# Reading a Nanobody Interface on the Phosphocarrier Protein HPr

The target is HPr from Christensenella, a small bacterial protein that relays phosphate during sugar uptake. The binder is a nanobody, a single antibody domain that makes most of its contacts through three loops, CDR1, CDR2 and CDR3.

Target sequence: MICKTMKIKNNVGLHARPVSVIAAEAQKYCSEISLKHGCDAVSAKSSVKLLSLCVGAGHTVELICDGPDEKIAMEQLTKVFEHINEEN

Starting binder sequence: QVQLVESGGGLVQAGGSLRLSCTASGYTSRINAMAWYRQAPGKERELVAAISSTGITLYADSVKGRFTISRDNTKNTVSLQMDSLKPEDTAVYYCNAIFRNSARGIFEDFWGQGTQVTVSS

Both chains are numbered sequentially from their first residue. The binding outcomes below, like the structures, are computed estimates; none has been measured.

The site poses a mixed chemical problem. Target residues A16, V48 and L51 offer a greasy helical surface, S52 adds a small polar group, and two opposite charges, D40 and K49, sit among them. A binder must cover the grease without stranding the charges. In the starting design, I98 and L58 lie on the helices, R100 pairs with D40, and D109 pairs with K49. This design is the first "current lead"; a mutant replaces it only if it is predicted to bind better.

## CDR1 and CDR3 around S52 and D40

The first mutant carries N32Y in CDR1. In the current lead, N32 hydrogen-bonds to the backbone of target S52 and rests against that residue. N32Y is expected to leave binding about as it is, so the lead stands. Y32 still covers S52 but loses the hydrogen bond, and nearby A33, L58 and I98 each give up a contact. The broad aromatic ring probably compensates with its own surface.

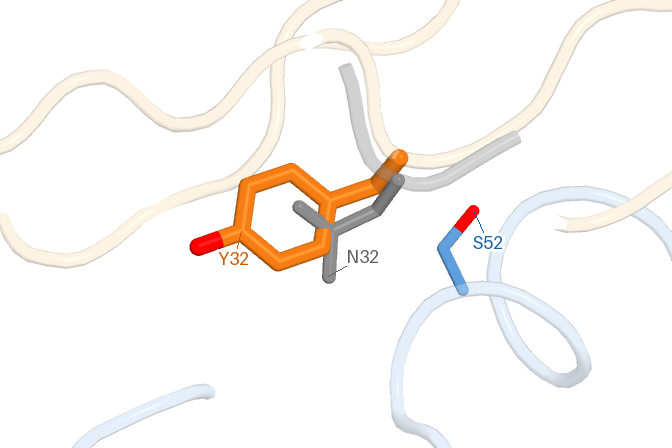
N32Y beside target residue S52, with the old side chain in gray, the new one in orange and the target in blue. In every panel, a dashed line is a polar contact in that particular model; some don't hold up in repeat predictions, and the text doesn't count them.

The next mutant joins two CDR3 changes, I98D+F107M. I98 lies against V48, K49 and S52, while F107 reaches D40, V42, S52 and L53. As for I98D+F107M, the binder is predicted to end up binding far worse, and the lead is kept. The model gives no reliable placement, so there are no new contacts to read. A likely contributor is the negative charge of D98 where I98 had met greasy V48, but the pair does not separate the two changes.

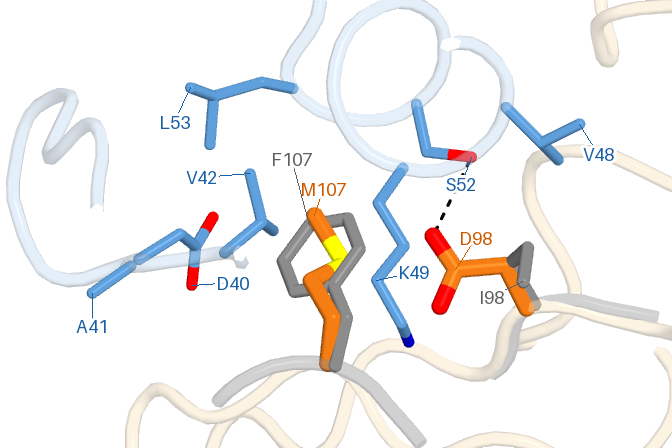
I98D+F107M near target residues D40, V42, V48, K49, S52 and L53.

G105T, also in CDR3, adds a small branched side chain where G105 only grazes C39, D40 and A41. G105T leaves the predicted hold of the binder on the target, versus the current lead, much as it was, and the lead is unchanged. T105 comes near A41 alone. A position with so little contact probably has little to lose.

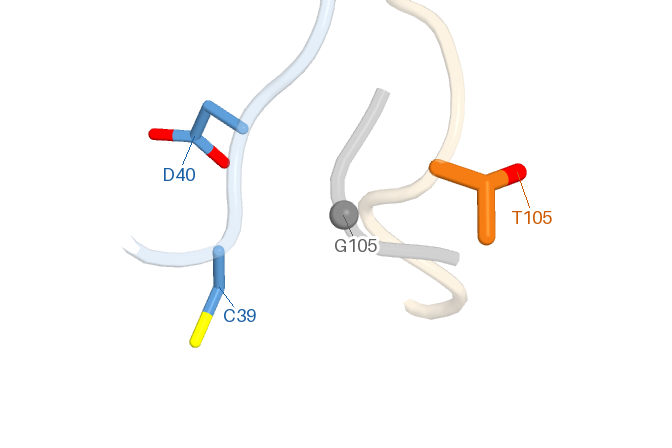
G105T near target residues C39 and D40.

R100Y tests the charge pair. R100 in CDR3 lies against D40 and forms a salt bridge with it. The predicted effect of R100Y on binding, judged against the current lead, is a reduction, and R100 stays. Y100 still touches D40, but a neutral side chain cannot form the salt bridge, which is the probable cost.

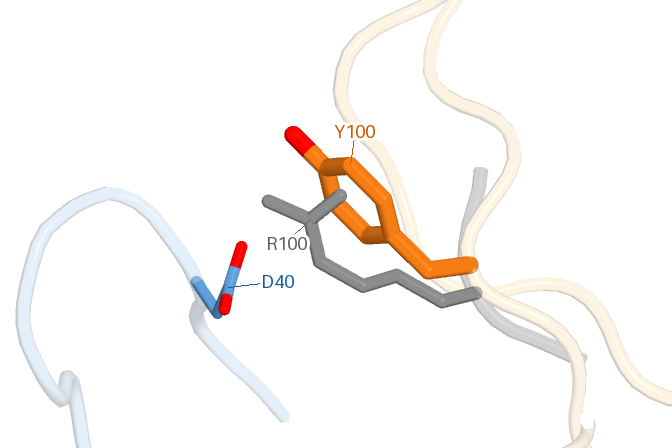
R100Y facing target residue D40.

## CDR2 over the helical surface

In CDR2, A50G+T57P alters one residue that rests on V48, A50, and another that only skirts A16, T57. A50G+T57P is expected to leave binding about as it is, and neither change is carried forward. G50 now merely approaches V48, and P57 stays at the margin of A16. L58 gains L51 while I56 loses it, and I98 loses S52. This exchange of small contacts may explain the balance.

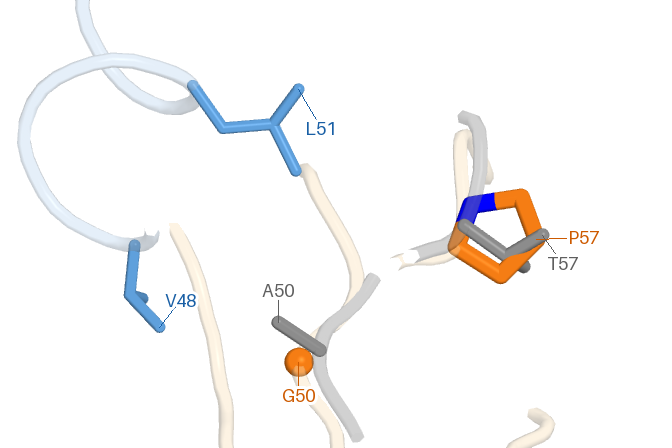
A50G+T57P near target residues V48 and L51.

L58E+I98L+G105Y reaches across two loops. L58 in CDR2 covers A16 and S47, I98 covers V48, K49 and S52, and G105 lies at the edge by C39, D40 and A41. As for L58E+I98L+G105Y, the binder is predicted to end up binding far worse, and the lead remains. No trustworthy pose emerges. A charged E58 would suit the greasy side of A16 poorly, which may contribute, though the three changes cannot be told apart.

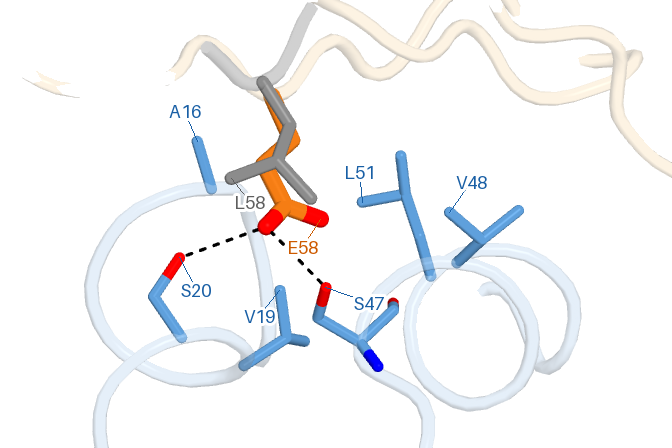
L58E near target residues A16, V19, S20, S47, V48 and L51.

A33P+F107N pairs CDR1 with CDR3. A33 touches S52, and F107 spans D40, V42, S52 and L53. A33P+F107N leaves the predicted hold of the binder on the target looser than in the current lead, which is retained. P33 gains V48 and keeps S52, but N107 only comes near V42 and S52, and N32 loses both its hydrogen bond and its packing at S52. Polar N107 is probably a poor match for V42 and L53, although A33P may share the blame.

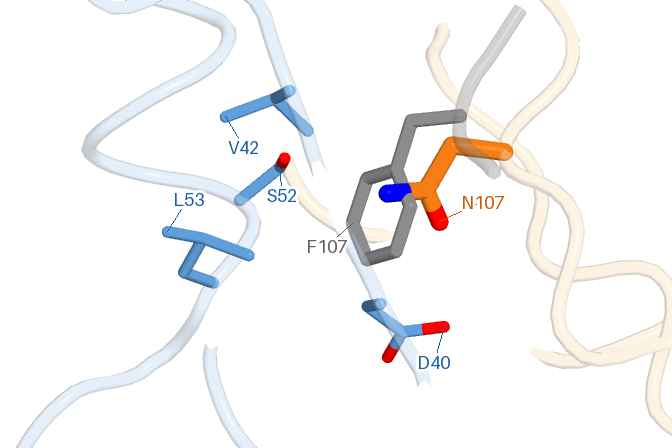
F107N near target residues D40, V42, S52 and L53.

## The charge at D40 and its neighbors

R100K returns to the salt bridge, replacing one positive side chain with another. R100 both packs against D40 and pairs with its charge. The predicted effect of R100K on binding, judged against the current lead, is neutral, so R100 stays. K100 keeps the salt bridge but not the packing, which suggests that the positive charge matters more here than the exact side chain.

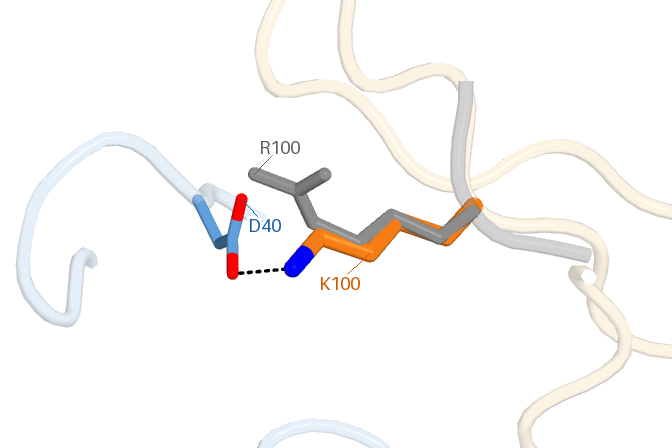
R100K facing target residue D40.

R100H puts an aromatic ring that can carry a positive charge in the same place, opposite the same D40. R100H is expected to leave binding about as it is, and the lead is unchanged. H100 packs on D40 and hydrogen-bonds to it. That polar link probably makes up for the lost salt bridge, where Y100 offered packing alone.

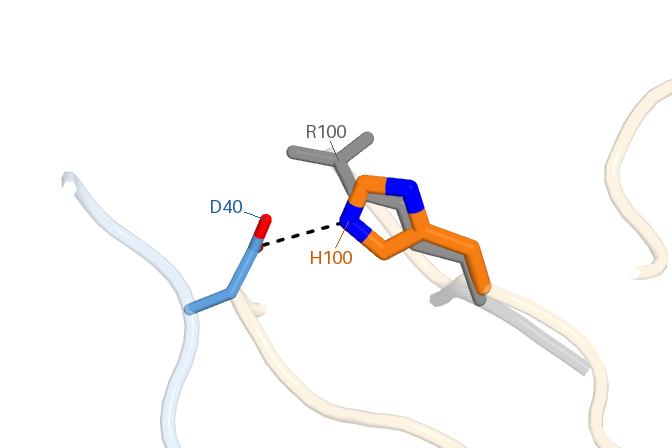
R100H facing target residue D40.

N32I+T57I makes two polar residues greasy. N32 holds S52 by a hydrogen bond and by packing, and T57 skirts A16. As for N32I+T57I, the binder is predicted to end up binding about as well as before, and the lead stands. I32 still packs on S52 without the hydrogen bond, and I57 stays at the edge of A16. L58 gains L51, while A33 and I98 lose S52. Added greasy surface may offset the lost hydrogen bond.

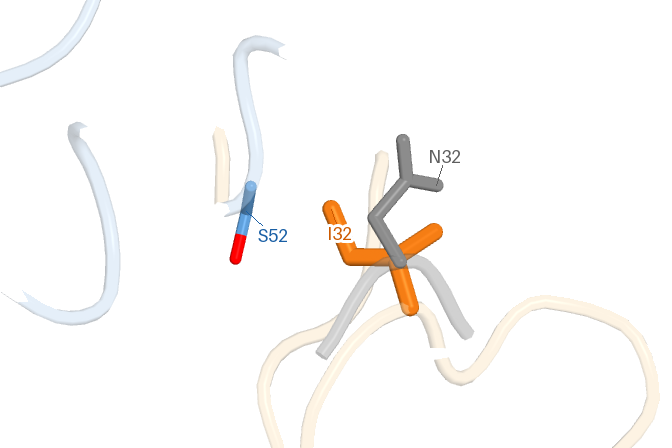
N32I beside target residue S52.

N32Y+L58F+D109S touches all three loops: N32 at S52, L58 on A16 and S47, and D109 in a salt bridge with K49. N32Y+L58F+D109S leaves the predicted hold of the binder on the target far looser than in the current lead, which is kept. The pose is too uncertain to interpret. N32Y alone was neutral, so suspicion shifts to the bulkier F58, the lost charge at position 109, or the combination.

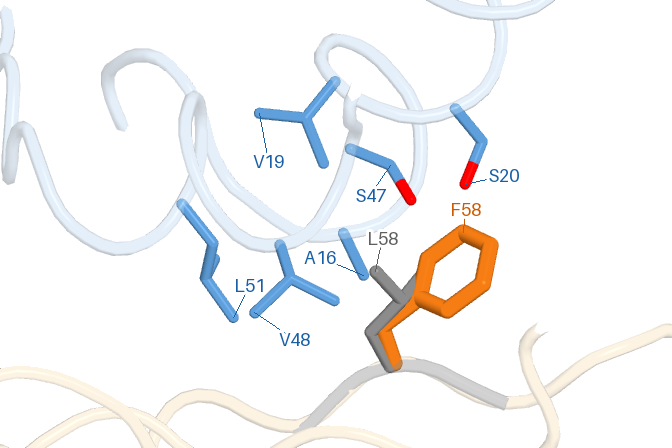
L58F laid onto the earlier design's pose, near target residues A16, V19, S20, S47, V48 and L51.

## The CDR3 edge and the CDR2 tip

G55M+S102Y+F107L changes two residues with no steady target contact, G55 in CDR2 and S102 in CDR3, along with F107, which spans D40, V42, S52 and L53. The predicted effect of G55M+S102Y+F107L on binding, judged against the current lead, is an improvement, and this mutant becomes the new lead. Its contacts do not explain why: L107 touches only D40, R100 loses its packing there, D109 loses its salt bridge with K49, and M55 and Y102 still have no steady contact. The gain belongs to the set.

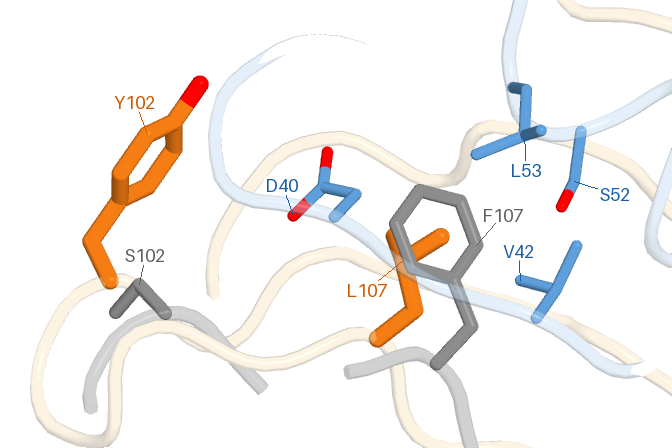
F107L and S102Y near target residues D40, V42, S52 and L53.

I56R is made on this new lead. I56 in CDR2 packs on H15 and L51. I56R is expected to leave binding about as it is, so I56 stays. R56 gives up L51, packs on V12 and H15, and hydrogen-bonds to the backbone of V12, L14 and V55. The new polar contacts probably balance the lost greasy one.

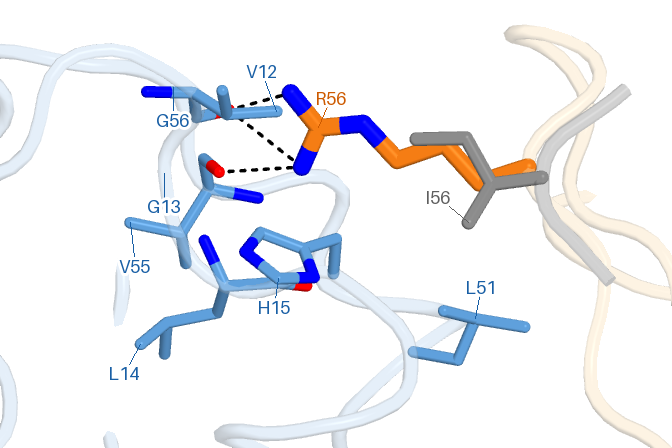
I56R near target residues V12, G13, L14, H15, L51, V55 and G56.

## The greasy center and its margins

A35R+L58F+G105P alters A35, which sits on V48, L58, which covers A16 and S47, and G105, which grazes C39. As for A35R+L58F+G105P, the binder is predicted to end up binding far worse, and the lead is unchanged. There is no dependable pose. Large, charged R35 in place of a small residue against V48 is a plausible problem, but F58 and P105 are not excluded.

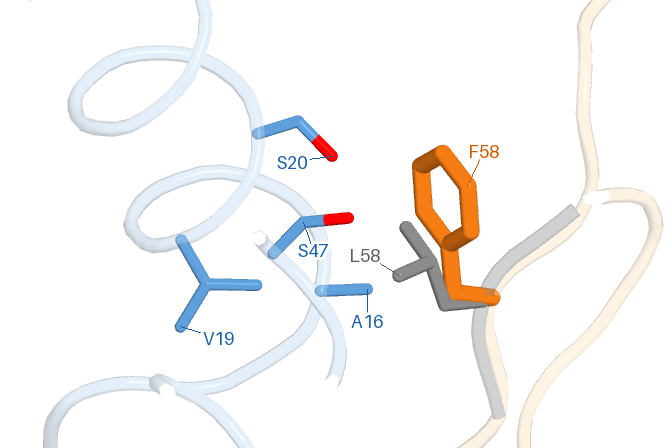
L58F laid onto the earlier design's pose, near target residues A16, V19, S20 and S47.

I56K+I98W+G105N again spans CDR2 and CDR3. I56 packs on H15 and L51, I98 on V48, K49 and S52, and G105 only nears C39. I56K+I98W+G105N leaves the predicted hold of the binder on the target far looser than in the current lead, which stands. Again the placement is unreliable. W98 is much bulkier than I98 and may not fit the same space, though the set does not isolate it.

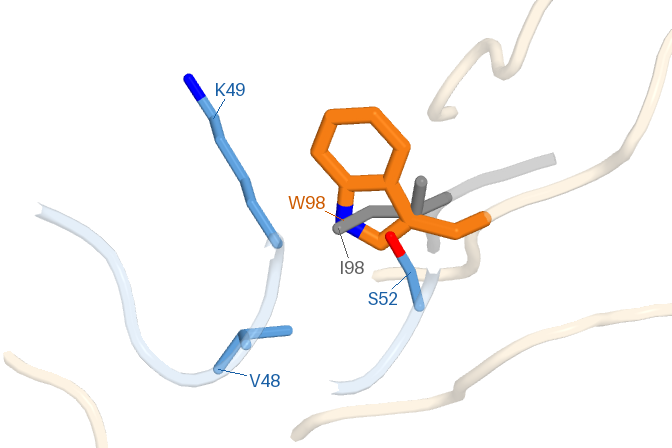
I98W near target residues V48, K49 and S52.

S53I+T57P works at the rim of CDR2, where S53 only approaches C54 and T57 only approaches A16. The predicted effect of S53I+T57P on binding, judged against the current lead, is an improvement, and both changes are carried forward. I53 and P57 remain just as marginal, so the contacts do not account for the gain, and neither change can claim it alone.

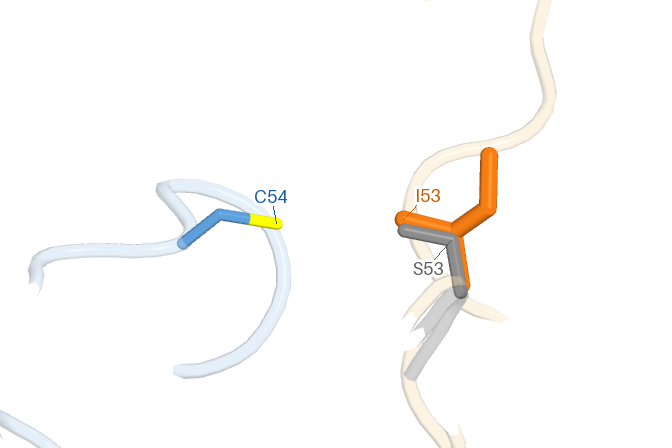
S53I near target residue C54.

F99A trims a large aromatic residue of CDR3 that has no steady target contact. F99A is expected to improve binding, and it joins the lead. A99 touches nothing on the target either, but D109 regains its salt bridge with K49, which may account for part of the gain.

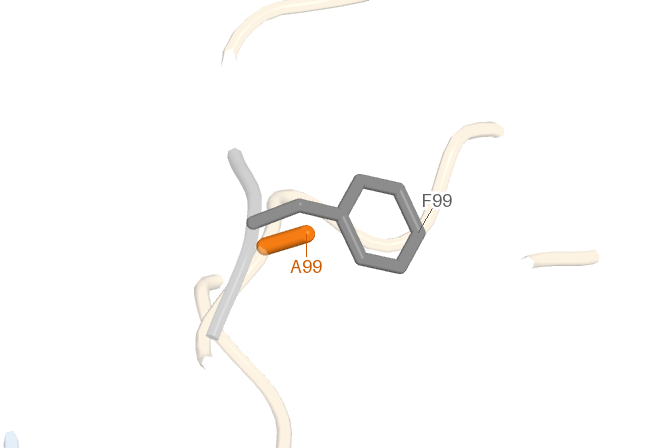
F99A in CDR3, with no target residue close enough to be drawn.

The overall best design is therefore the one carrying G55M, S102Y, F107L, S53I, T57P and F99A. It is predicted to bind far better than the starting design.

Final binder sequence: QVQLVESGGGLVQAGGSLRLSCTASGYTSRINAMAWYRQAPGKERELVAAISITMIPLYADSVKGRFTISRDNTKNTVSLQMDSLKPEDTAVYYCNAIARNYARGILEDFWGQGTQVTVSS

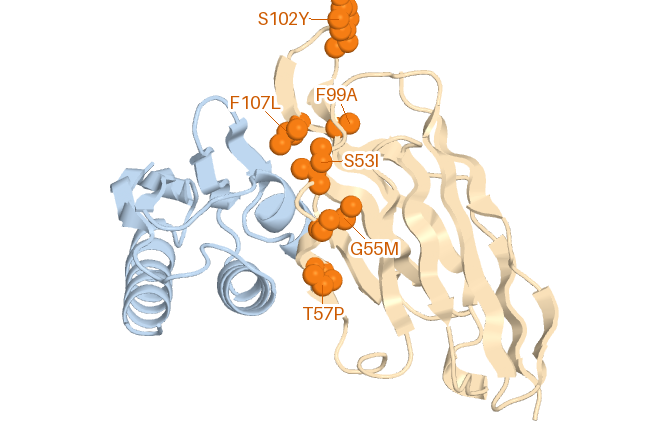
The whole final complex, with the target in pale blue, the binder in pale orange, and the side chains that differ from the start as orange spheres.

## What this target wants from a binder

The predictions favor a greasy center with a matched charge on each side. I98 on V48, K49 and S52, and L58 on A16 and S47, carry much of the modelled contact. Every mutant that alters either one is predicted to bind far worse, whether the newcomer is charged or bulky, or, at I98, merely leucine. All of those changes came in company, so keeping both residues is a cautious choice, not a proven rule.

Opposite D40, position 100 favors a side chain that can carry positive charge: arginine, lysine and histidine are predicted to be about equal, and neutral tyrosine is worse. Opposite K49, D109 offers the matching negative charge, though one improved lead lacked that salt bridge, so it seems helpful rather than essential.

Other positions are more forgiving. Position 32 accepts asparagine, tyrosine or, alongside T57I, isoleucine against S52, and position 56 accepts isoleucine or arginine. At position 107, leucine belongs to an improved set, while asparagine and methionine appear only in weaker ones. Small residues at 35 and 50 suit the space beside V48. Finally, residues that hardly touch the target still deserve attention, since F99A improves the prediction by itself and other gains come from sets that include such positions.